A phenylalanine on a strand, flanked by a valine and a glutamine nearby, marks the site we are looking at, and helical residues complete it. The target is a DUF5615 domain-containing protein from Cyanophyceae, and the binder is a nanobody. Every structure and binding outcome here is computed, with nothing measured in a laboratory.

Here is the target: MTKIKLYMDEDMMAHSLVNALRSRGIDVTTVLEENREGFSDEAQLRWATHESRTICTANIADFVQLHIQFIETNEAHSGIILITQQQYSIGDYLRGLMKIISSRDAEDMVNQVQFLGDYLRNL

And here is the starting nanobody: QLQLVESGGGLVQAGGSMRLSCAASRNVVYDWMGWHRQAPGKQRELVAKILLKHIDYADSVKGRFTISRDNTKNTVYLQMNSLKVEDTAVYYCAAQRLGMRETYWGQGTQVTVSS

Modelled complex:
């Protein structure tokens, strides 16, 4: 059983959210920490996959399209978590991410897309 | 909680056309929206599905049916042309949020194609 490791988009990163995840033992890194600003969305997904990391991003439309493209071309990815920026508190983002991480192994995220909001509502 | 309401079914002569509509109770931009059908004595089968610009059709309806959507109305459409008697079925609207396993279904609308 392999725990999910996160790769987080800089635009949704609050320093406090990353610290809170790390304090709960979650392996998380960011675009900024890896010096990967300016790479394309496709390159970010491939890099995250090479590192066995689930990417967390607010760039919903582009990553949904990338997901479908990867599935159609039989290219694997290590998972995508989609987040609506500035809709939730830091505590809500943390709660939603912990729900996803606690309910899934890293293998369960292969070729999967999850909307964070679906874990925070009556869905 | 997602409610789907189909409309537009009825009786049509072979060779005719019919348009089905399905209104969703919430935003469905990132849902796979689709139409399935179930003829008497047969299993429910996929007819067409759409997510963003990605569209898939059953082989039996390619070139005759067109799926489309209007996101401002949370509505998906199925334009059915060159209808055949074998298209007779109850047509169901379906929605599945990308990444989720649960499929929500409408109540179904009867399409009857007479020779």
């Amino acid at each position: 059983m392999t725990k999910i490791k996160l790769y987080m988009d800089e635009d949704m990163m609050a320093h406090s959210l990353v610290n809170a995840l790390r304090s709960r033992g979650i392996d998380v890194t960011t675009v900024l920490e890896e010096n990967r600003e300016g790479f394309s969305d496709e390159a970010q997904l491939r890099w995250a996959t090479h590192e066995s990391r689930t990417i967390c991003t607010a760039n919903i439309a582009d990553f949904v399209q990338l997901h479908i493209q990867f599935i159609e071309t039989n290219e694997a990815h290590s998972g995508i978590i989609l987040i609506t920026q500035q809709q939730y508190s830091i505590g809500d983002y943390l709660r939603g991410l912990m729900k996803i991480i606690s309910s899934r192994d890293a293998e369960d995220m292969v070729n999967q897309v999850q909307f964070l909001g679906d874990y925070l509502r009556n869905l | 909680q997602l409610q789907l309401v189909e409309s537009g079914g009825g009786l049509v002569q072979a060779g005719g056309s019919m348009r089905l509509s399905c209104a969703a109770s919430r935003n469905v931009v990132y849902d796979w929206m689709g139409w399935h059908r179930q003829a008497p004595g047969k299993q429910r089968e996929l007819v067409a599905k759409i997510l963003l610009k990605h569209i898939d059709y059953a082989d039996s309806v390619k070139g005759r049916f067109t799926i489309s959507r209007d996101n401002t109305k949370n509505t998906v459409y199925l334009q059915m042309n060159s209808l055949k008697v074998e298209d007779t079925a109850v047509y169901y609207c379906a929605a599945q949020r990308l990444g989720m396993r649960e499929t929500y279904w409408g109540q179904g609308t009867q399409v009857t194609v007479s020779s």

Numbering runs sequentially along each chain, without an antibody scheme. The binder's CDR1 loop sets Tyr30 against the target's Ile60, Ala61, Val64 and Phe115. CDR2 follows the target helix along Val64, Ile68 and Glu72, while CDR3 reaches the strand from Val113 to Phe115, along with His67 and Asp118. Each round makes swaps in the baseline, meaning the best binder so far.

We begin with Y30V, L52M and G99A, one swap in each loop. Tyr30 covers the nonpolar patch just described, Leu52 touches target Val64, and the Gly99 backbone hydrogen-bonds to target Gln114. The variant is predicted to bind worse, so we keep the starting design. No reliable pose emerges. Valine may be too small to replace the tyrosine ring, though the swaps cannot be separated.

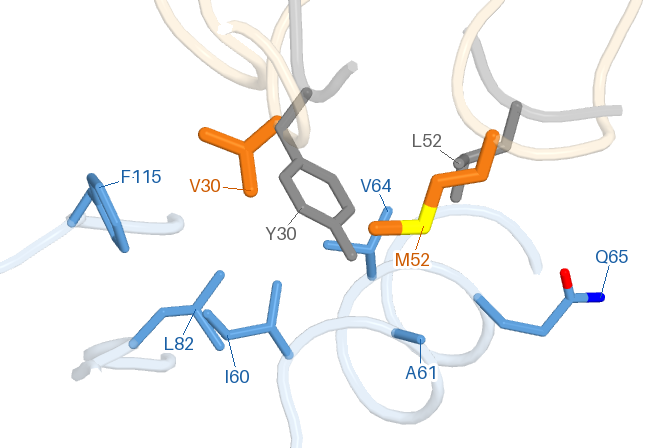
Y30V and L52M, with old side chains gray and new ones orange, near target Ile60, Val64 and Phe115 in blue. Each close-up shows one of several predicted models, with close polar atoms joined by dashes; a bond that most other predictions lack is treated as absent in the text.

Round two pairs L51Y in CDR2 with M100S in CDR3. Leu51 rests on target Ile68, while Met100 only grazes target Gln114 and Asp118. By the model, this binder is far less likely to bind. Its placement is uncertain, but a bulky, polar-tipped tyrosine might fit poorly where leucine meets the helix.

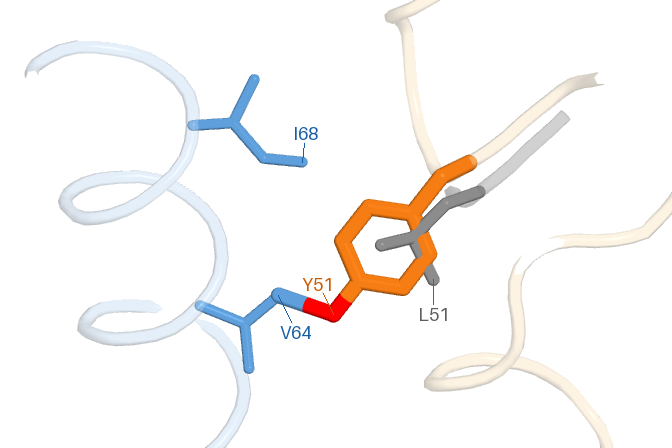
L51Y beside target Val64 and Ile68.

Next come Y30F, L52E and H54S. Tyr30 and Leu52 share target Val64, and His54 lies against target Ile68 while hydrogen-bonding to Glu72. The swaps are predicted to destabilize the complex greatly, and no pose can be trusted. Plausibly, glutamate brings an unwelcome charge to a greasy surface, and serine is too short to do the histidine's work.

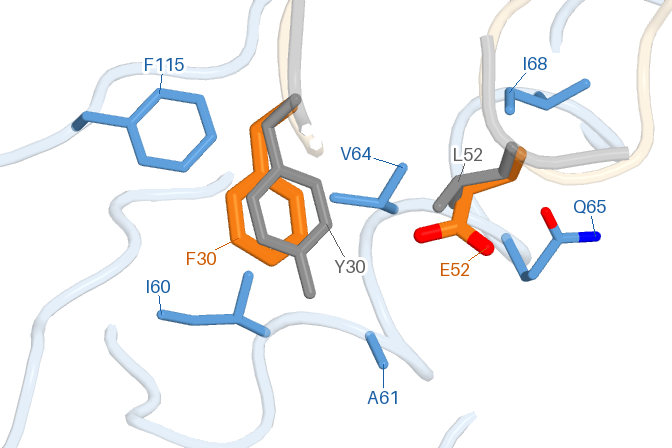
Y30F and L52E with target Ile60, Val64, Gln65 and Phe115.

Round four stays within CDR3, with R97L and L98I. Arg97 forms a salt bridge to target Asp118, and Leu98 nestles among target Val64, His67, Val113 and Phe115. The modelled interface deteriorates, and the baseline stands. Leu97 finds no lasting partner, while Ile98 lets go of Val64 but keeps the rest. Losing the salt bridge with nothing in return is the likely cost.

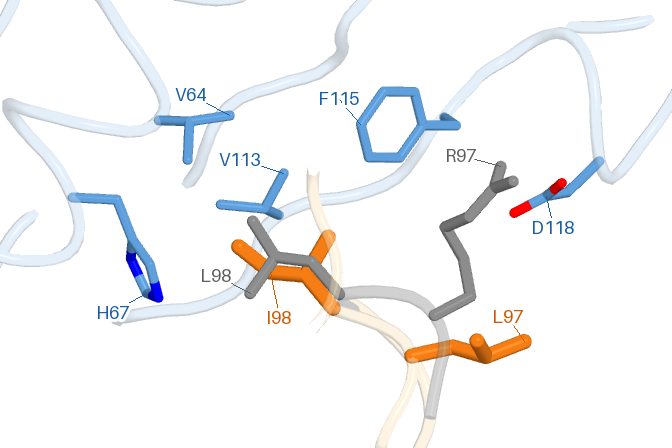
R97L and L98I among target Val64, His67, Val113, Phe115 and Asp118.

Now take D56T, G99A and M100H. Asp56 in CDR2 has no steady contact, Gly99 has its backbone bond to target Gln114, and Met100 brushes the edge of the site. This design is predicted to bind better and becomes the baseline. Ala99 now presses on target Phe115, whereas Thr56 and His100 make no steady contact. Elsewhere, binder Trp32 gains target Ile68 and Leu52 gains target Gln65, although His54 loses its hydrogen bond to Glu72. A methyl group meeting an aromatic ring is an appealing explanation, but the credit belongs to the set.

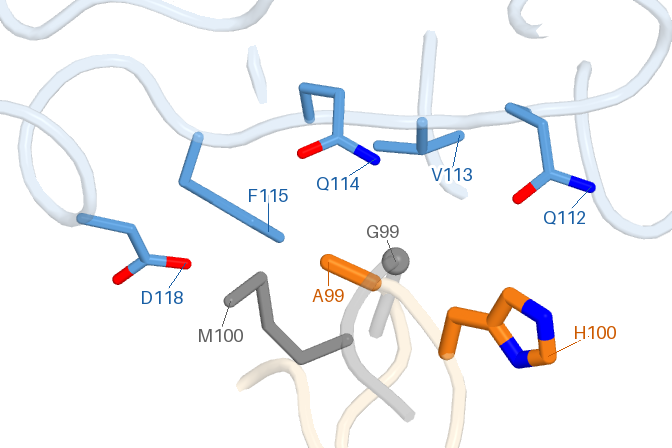
G99A and M100H by target Val113, Gln114, Phe115 and Asp118.

From there, round six tries L52F and T56V in CDR2. Leu52 lies on target Val64 and Gln65, and Thr56 has no regular partner. Predicted binding is far worse, with no dependable pose. A rigid phenyl ring may be awkward against this stretch of helix.

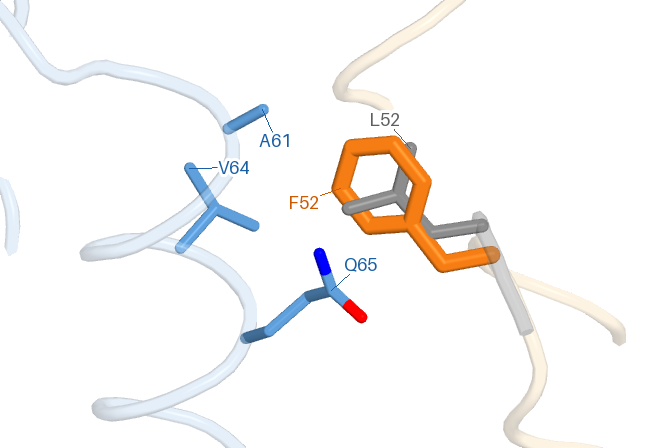
L52F next to target Ala61, Val64 and Gln65.

Round seven combines K53P, R97Y and H100L. Lys53 in CDR2 leans on target Gln65, Arg97 pairs with target Asp118 while sitting near the target's positively charged Arg121, and His100 has no steady contact. Binding becomes much less likely, by the model. Without a credible pose we can only guess that proline distorts CDR2, or that tyrosine cannot make up for the salt bridge.

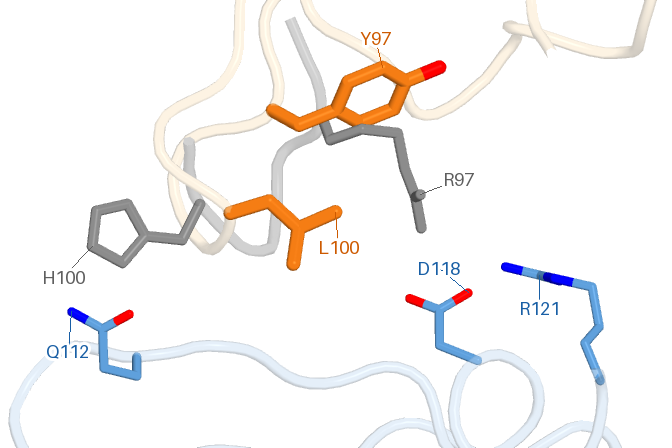
R97Y and H100L laid onto the earlier design's pose, near target Gln112, Asp118 and Arg121.

Then we have Y30F, L52F and A99G. Tyr30 and Ala99 both touch target Phe115, and Leu52 sits on the target helix. The model predicts a strongly destabilized complex and cannot settle on a placement. Losing the tyrosine hydroxyl, losing the alanine methyl and adding a ring at 52 could each contribute.

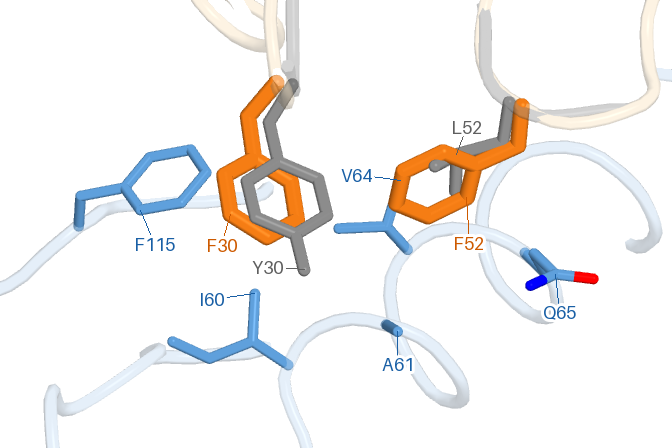
Y30F and L52F with target Ile60, Ala61, Val64, Gln65 and Phe115.

Round nine brings K53G and H100P, replacing the lysine on target Gln65 and a histidine with no steady partner. The result is predicted to bind far worse. There is no firm pose to inspect, but glycine loosens a backbone and proline restricts it, so altered loop shapes are a reasonable suspicion.

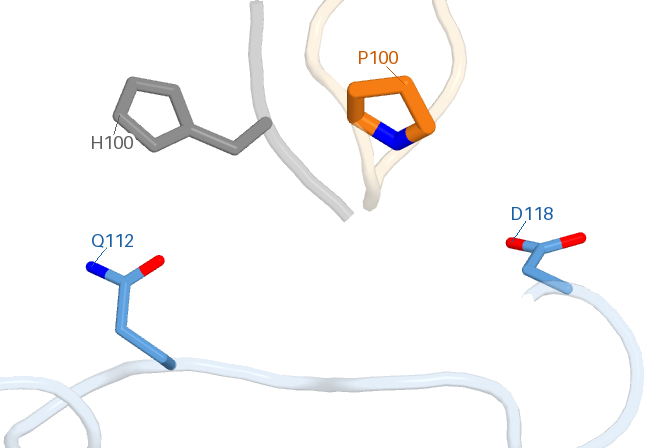
H100P near target Gln112 and Asp118.

In round ten, L51F, R97Y and A99W put aromatic rings in place of the residues that meet target Ile68, Asp118 and Phe115, respectively. The modelled interface deteriorates sharply, leaving the round-five baseline in place. The binder's position is unresolved, and I suspect the added bulk is more than the site can accommodate.

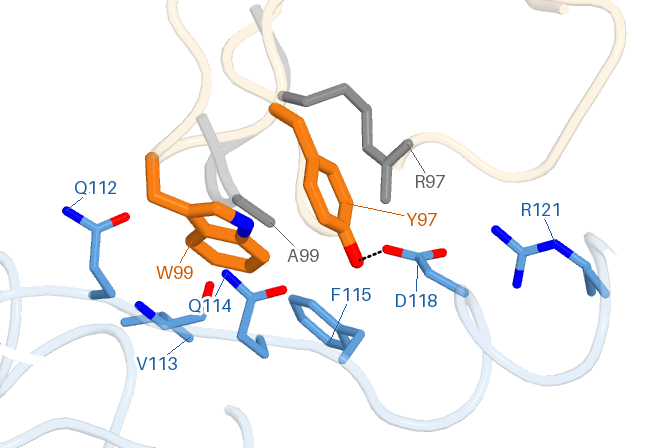
A99W and R97Y around target Val113, Phe115, Asp118 and Arg121.

Round eleven makes L52M, R97H and R101A. Leu52 touches target Val64 and Gln65, Arg97 is close to both Asp118 and Arg121 of the target, and Arg101 in CDR3 has no lasting contact. The modelled interface improves, and all three swaps carry forward. Met52 extends its reach to target Ala61, and His97 settles against Phe115. Binder His54 regains its bond to Glu72, while Tyr30 gives up Ala61. Flexible methionine may follow the helix more closely. Histidine, unlike the earlier leucine at 97, trades the salt bridge for a new contact, and dropping the arginine may also ease repulsion from Arg121.

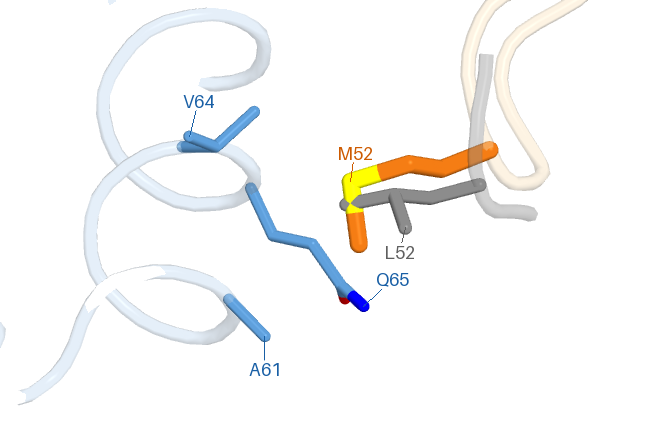
L52M beside target Ala61, Val64 and Gln65.

On that baseline we try V29D and L98I. Val29 in CDR1 has no steady contact, and Leu98 currently touches target Val64, Val113 and Phe115. The pair is predicted to stabilize the complex, giving us a new baseline. Ile98 meets target His67 and Phe115, Asp29 has no steady partner, and the bond from binder His54 to Glu72 disappears again. These contacts do not explain the gain. Notice that L98I also appeared in round four, so its companions or its surroundings seem to matter.

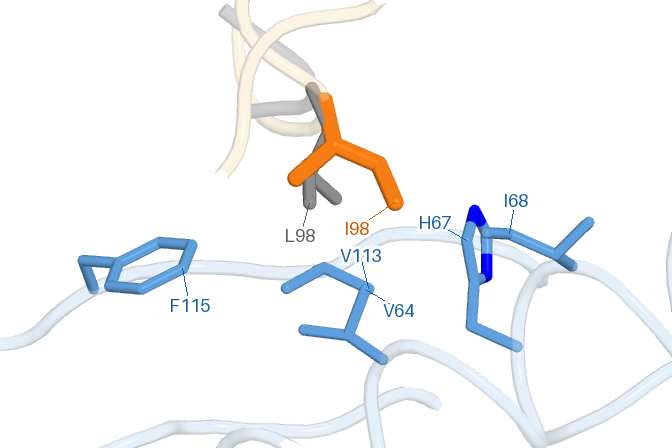
L98I among target Val64, His67, Ile68, Val113 and Phe115.

Round thirteen introduces Y30E, H97N and A99G. All three old residues touch target Phe115, and Tyr30 also covers Ile60 and Val64. By the model, the variant is far less likely to bind. It has no convincing pose, but removing two rings and a methyl while adding a charge probably leaves this hydrophobic patch poorly matched.

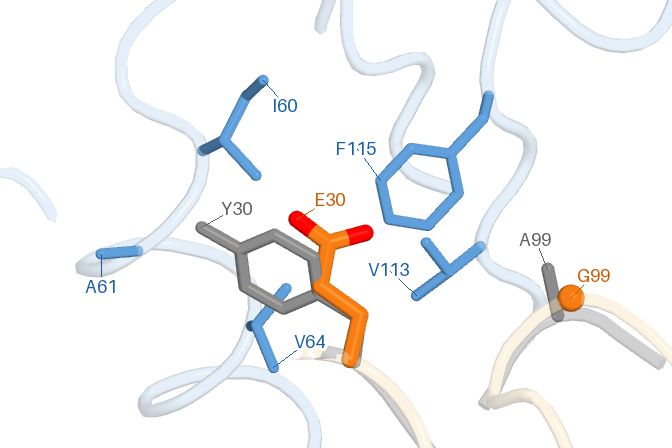
Y30E and A99G laid onto the earlier design's pose, near target Ile60, Val64 and Phe115.

Consider now M52F, H54R and A99G. Met52 spans target Ala61, Val64 and Gln65, His54 rests on target Ile68, and Ala99 on Phe115. The modelled interface deteriorates badly. Arg54 keeps Ile68 and forms a salt bridge with target Glu72, and binder Ile98 picks up Val64. However, Phe52 misses Ala61, and Gly99 leaves Phe115, merely skimming Val113 and Gln114. Apparently a new salt bridge need not outweigh lost packing.

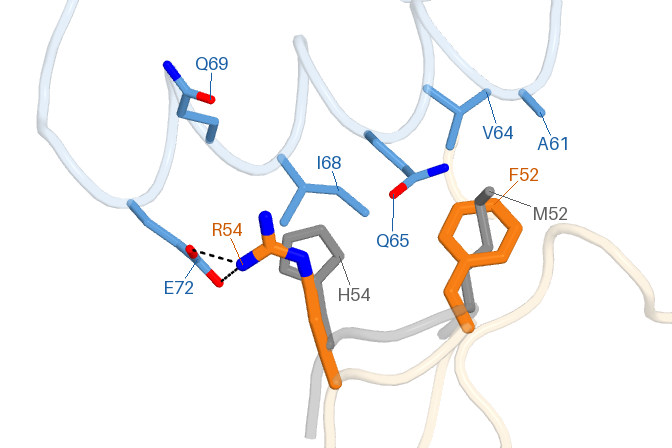
M52F and H54R along target Ala61, Val64, Gln65, Ile68 and Glu72.

Round fifteen takes V28A, Y30F and M52F. Val28 in CDR1 has no regular contact, while Tyr30 and Met52 meet the target around Val64. This combination is predicted to bind much worse, and its pose is unreliable. Every variant with phenylalanine at 52 has fared badly, which suggests a poor fit, although that swap never comes alone.

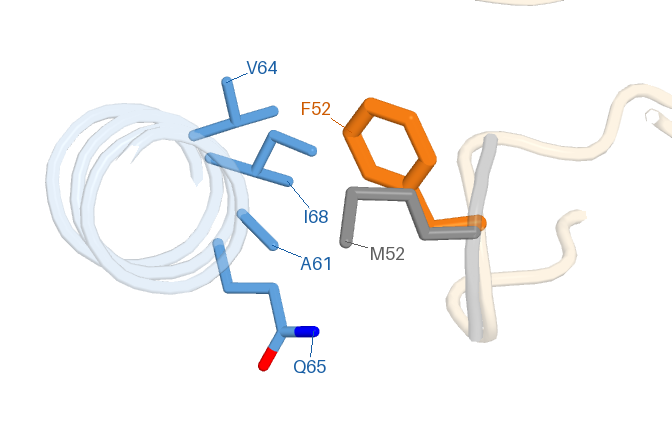
M52F laid onto the earlier design's pose, by target Ala61, Val64, Gln65 and Ile68.

Next are K53T, H54Q and A99W. Lys53 now only brushes target Gln65, His54 touches target Ile68, and Ala99 touches Phe115. A large destabilization is predicted, with no clear placement. As in round ten, tryptophan may overfill a space that suits alanine.

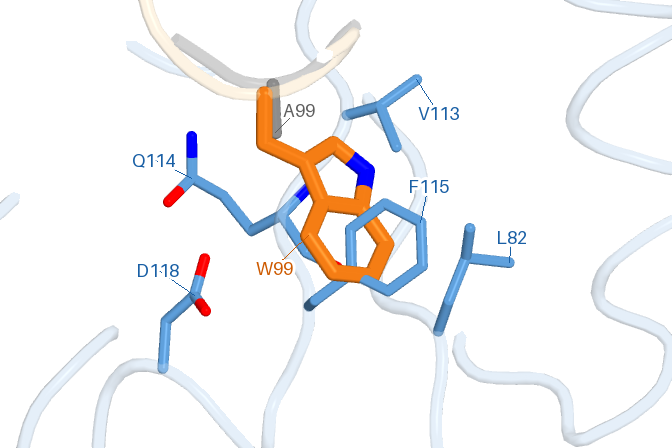
A99W with target Leu82, Val113, Gln114, Phe115 and Asp118.

Round seventeen applies Y30F, M52L and A99I. Tyr30 covers target Ile60, Val64 and Phe115, Met52 lies along the helix, and Ala99 sits on Phe115. The design is predicted to bind far worse, so the baseline holds. Phe30 keeps the same partners, Leu52 loses target Ala61, and Ile99 adds target Val113. A hydrogen bond that binder His100 makes to target Asp118 in the baseline is also lost. Isoleucine may nudge CDR3 out of position, but the contacts only partly explain so large a drop.

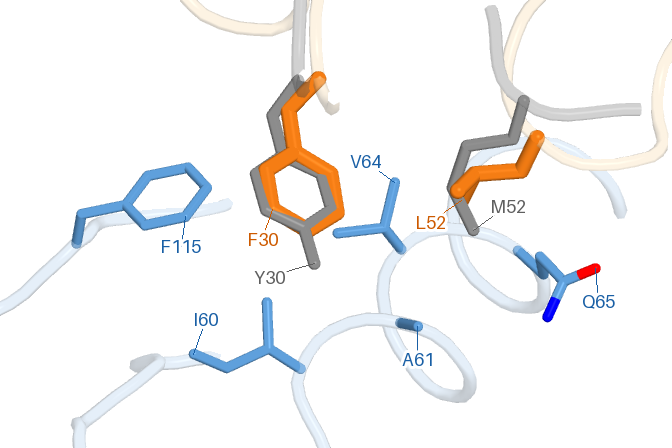
Y30F and M52L against target Ile60, Ala61, Val64, Gln65 and Phe115.

The best design overall is therefore the one from round twelve, carrying V29D, L52M, D56T, R97H, L98I, G99A, M100H and R101A. It is predicted to bind far better than the start, with moderate confidence in the modelled interface.

Its sequence is: QLQLVESGGGLVQAGGSMRLSCAASRNVDYDWMGWHRQAPGKQRELVAKILMKHITYADSVKGRFTISRDNTKNTVYLQMNSLKVEDTAVYYCAAQHIAHAETYWGQGTQVTVSS

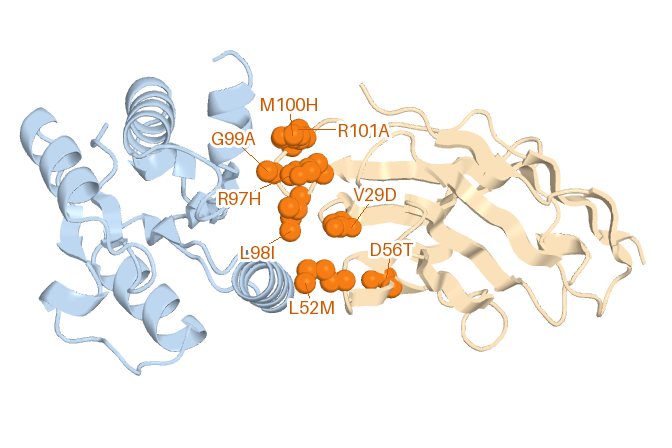
The whole final complex, with the target pale blue, the binder pale orange and side chains that differ from the start as orange spheres.

So what does this target want? The predictions favor a binder that surrounds target Phe115, using tyrosine at 30, histidine at 97, a branched hydrophobic residue at 98 and a small alanine at 99. Beside them, binder His100 offers a hydrogen bond to target Asp118. Along the target helix, they favor a flexible methionine at 52 across Ala61, Val64 and Gln65, with binder Trp32, Leu51 and His54 gathered on Ile68. Close packing seems to count for more than salt bridges.

The swaps always came in groups, so the cautions are inferences too. The predictions argue against aromatic rings at binder positions 51 and 52, negative charge at 30 or 52, and proline at 53 or 100. They also favor leaving Tyr30 alone, even when the alternative is phenylalanine, and keeping alanine at 99 over either glycine or a bulky side chain.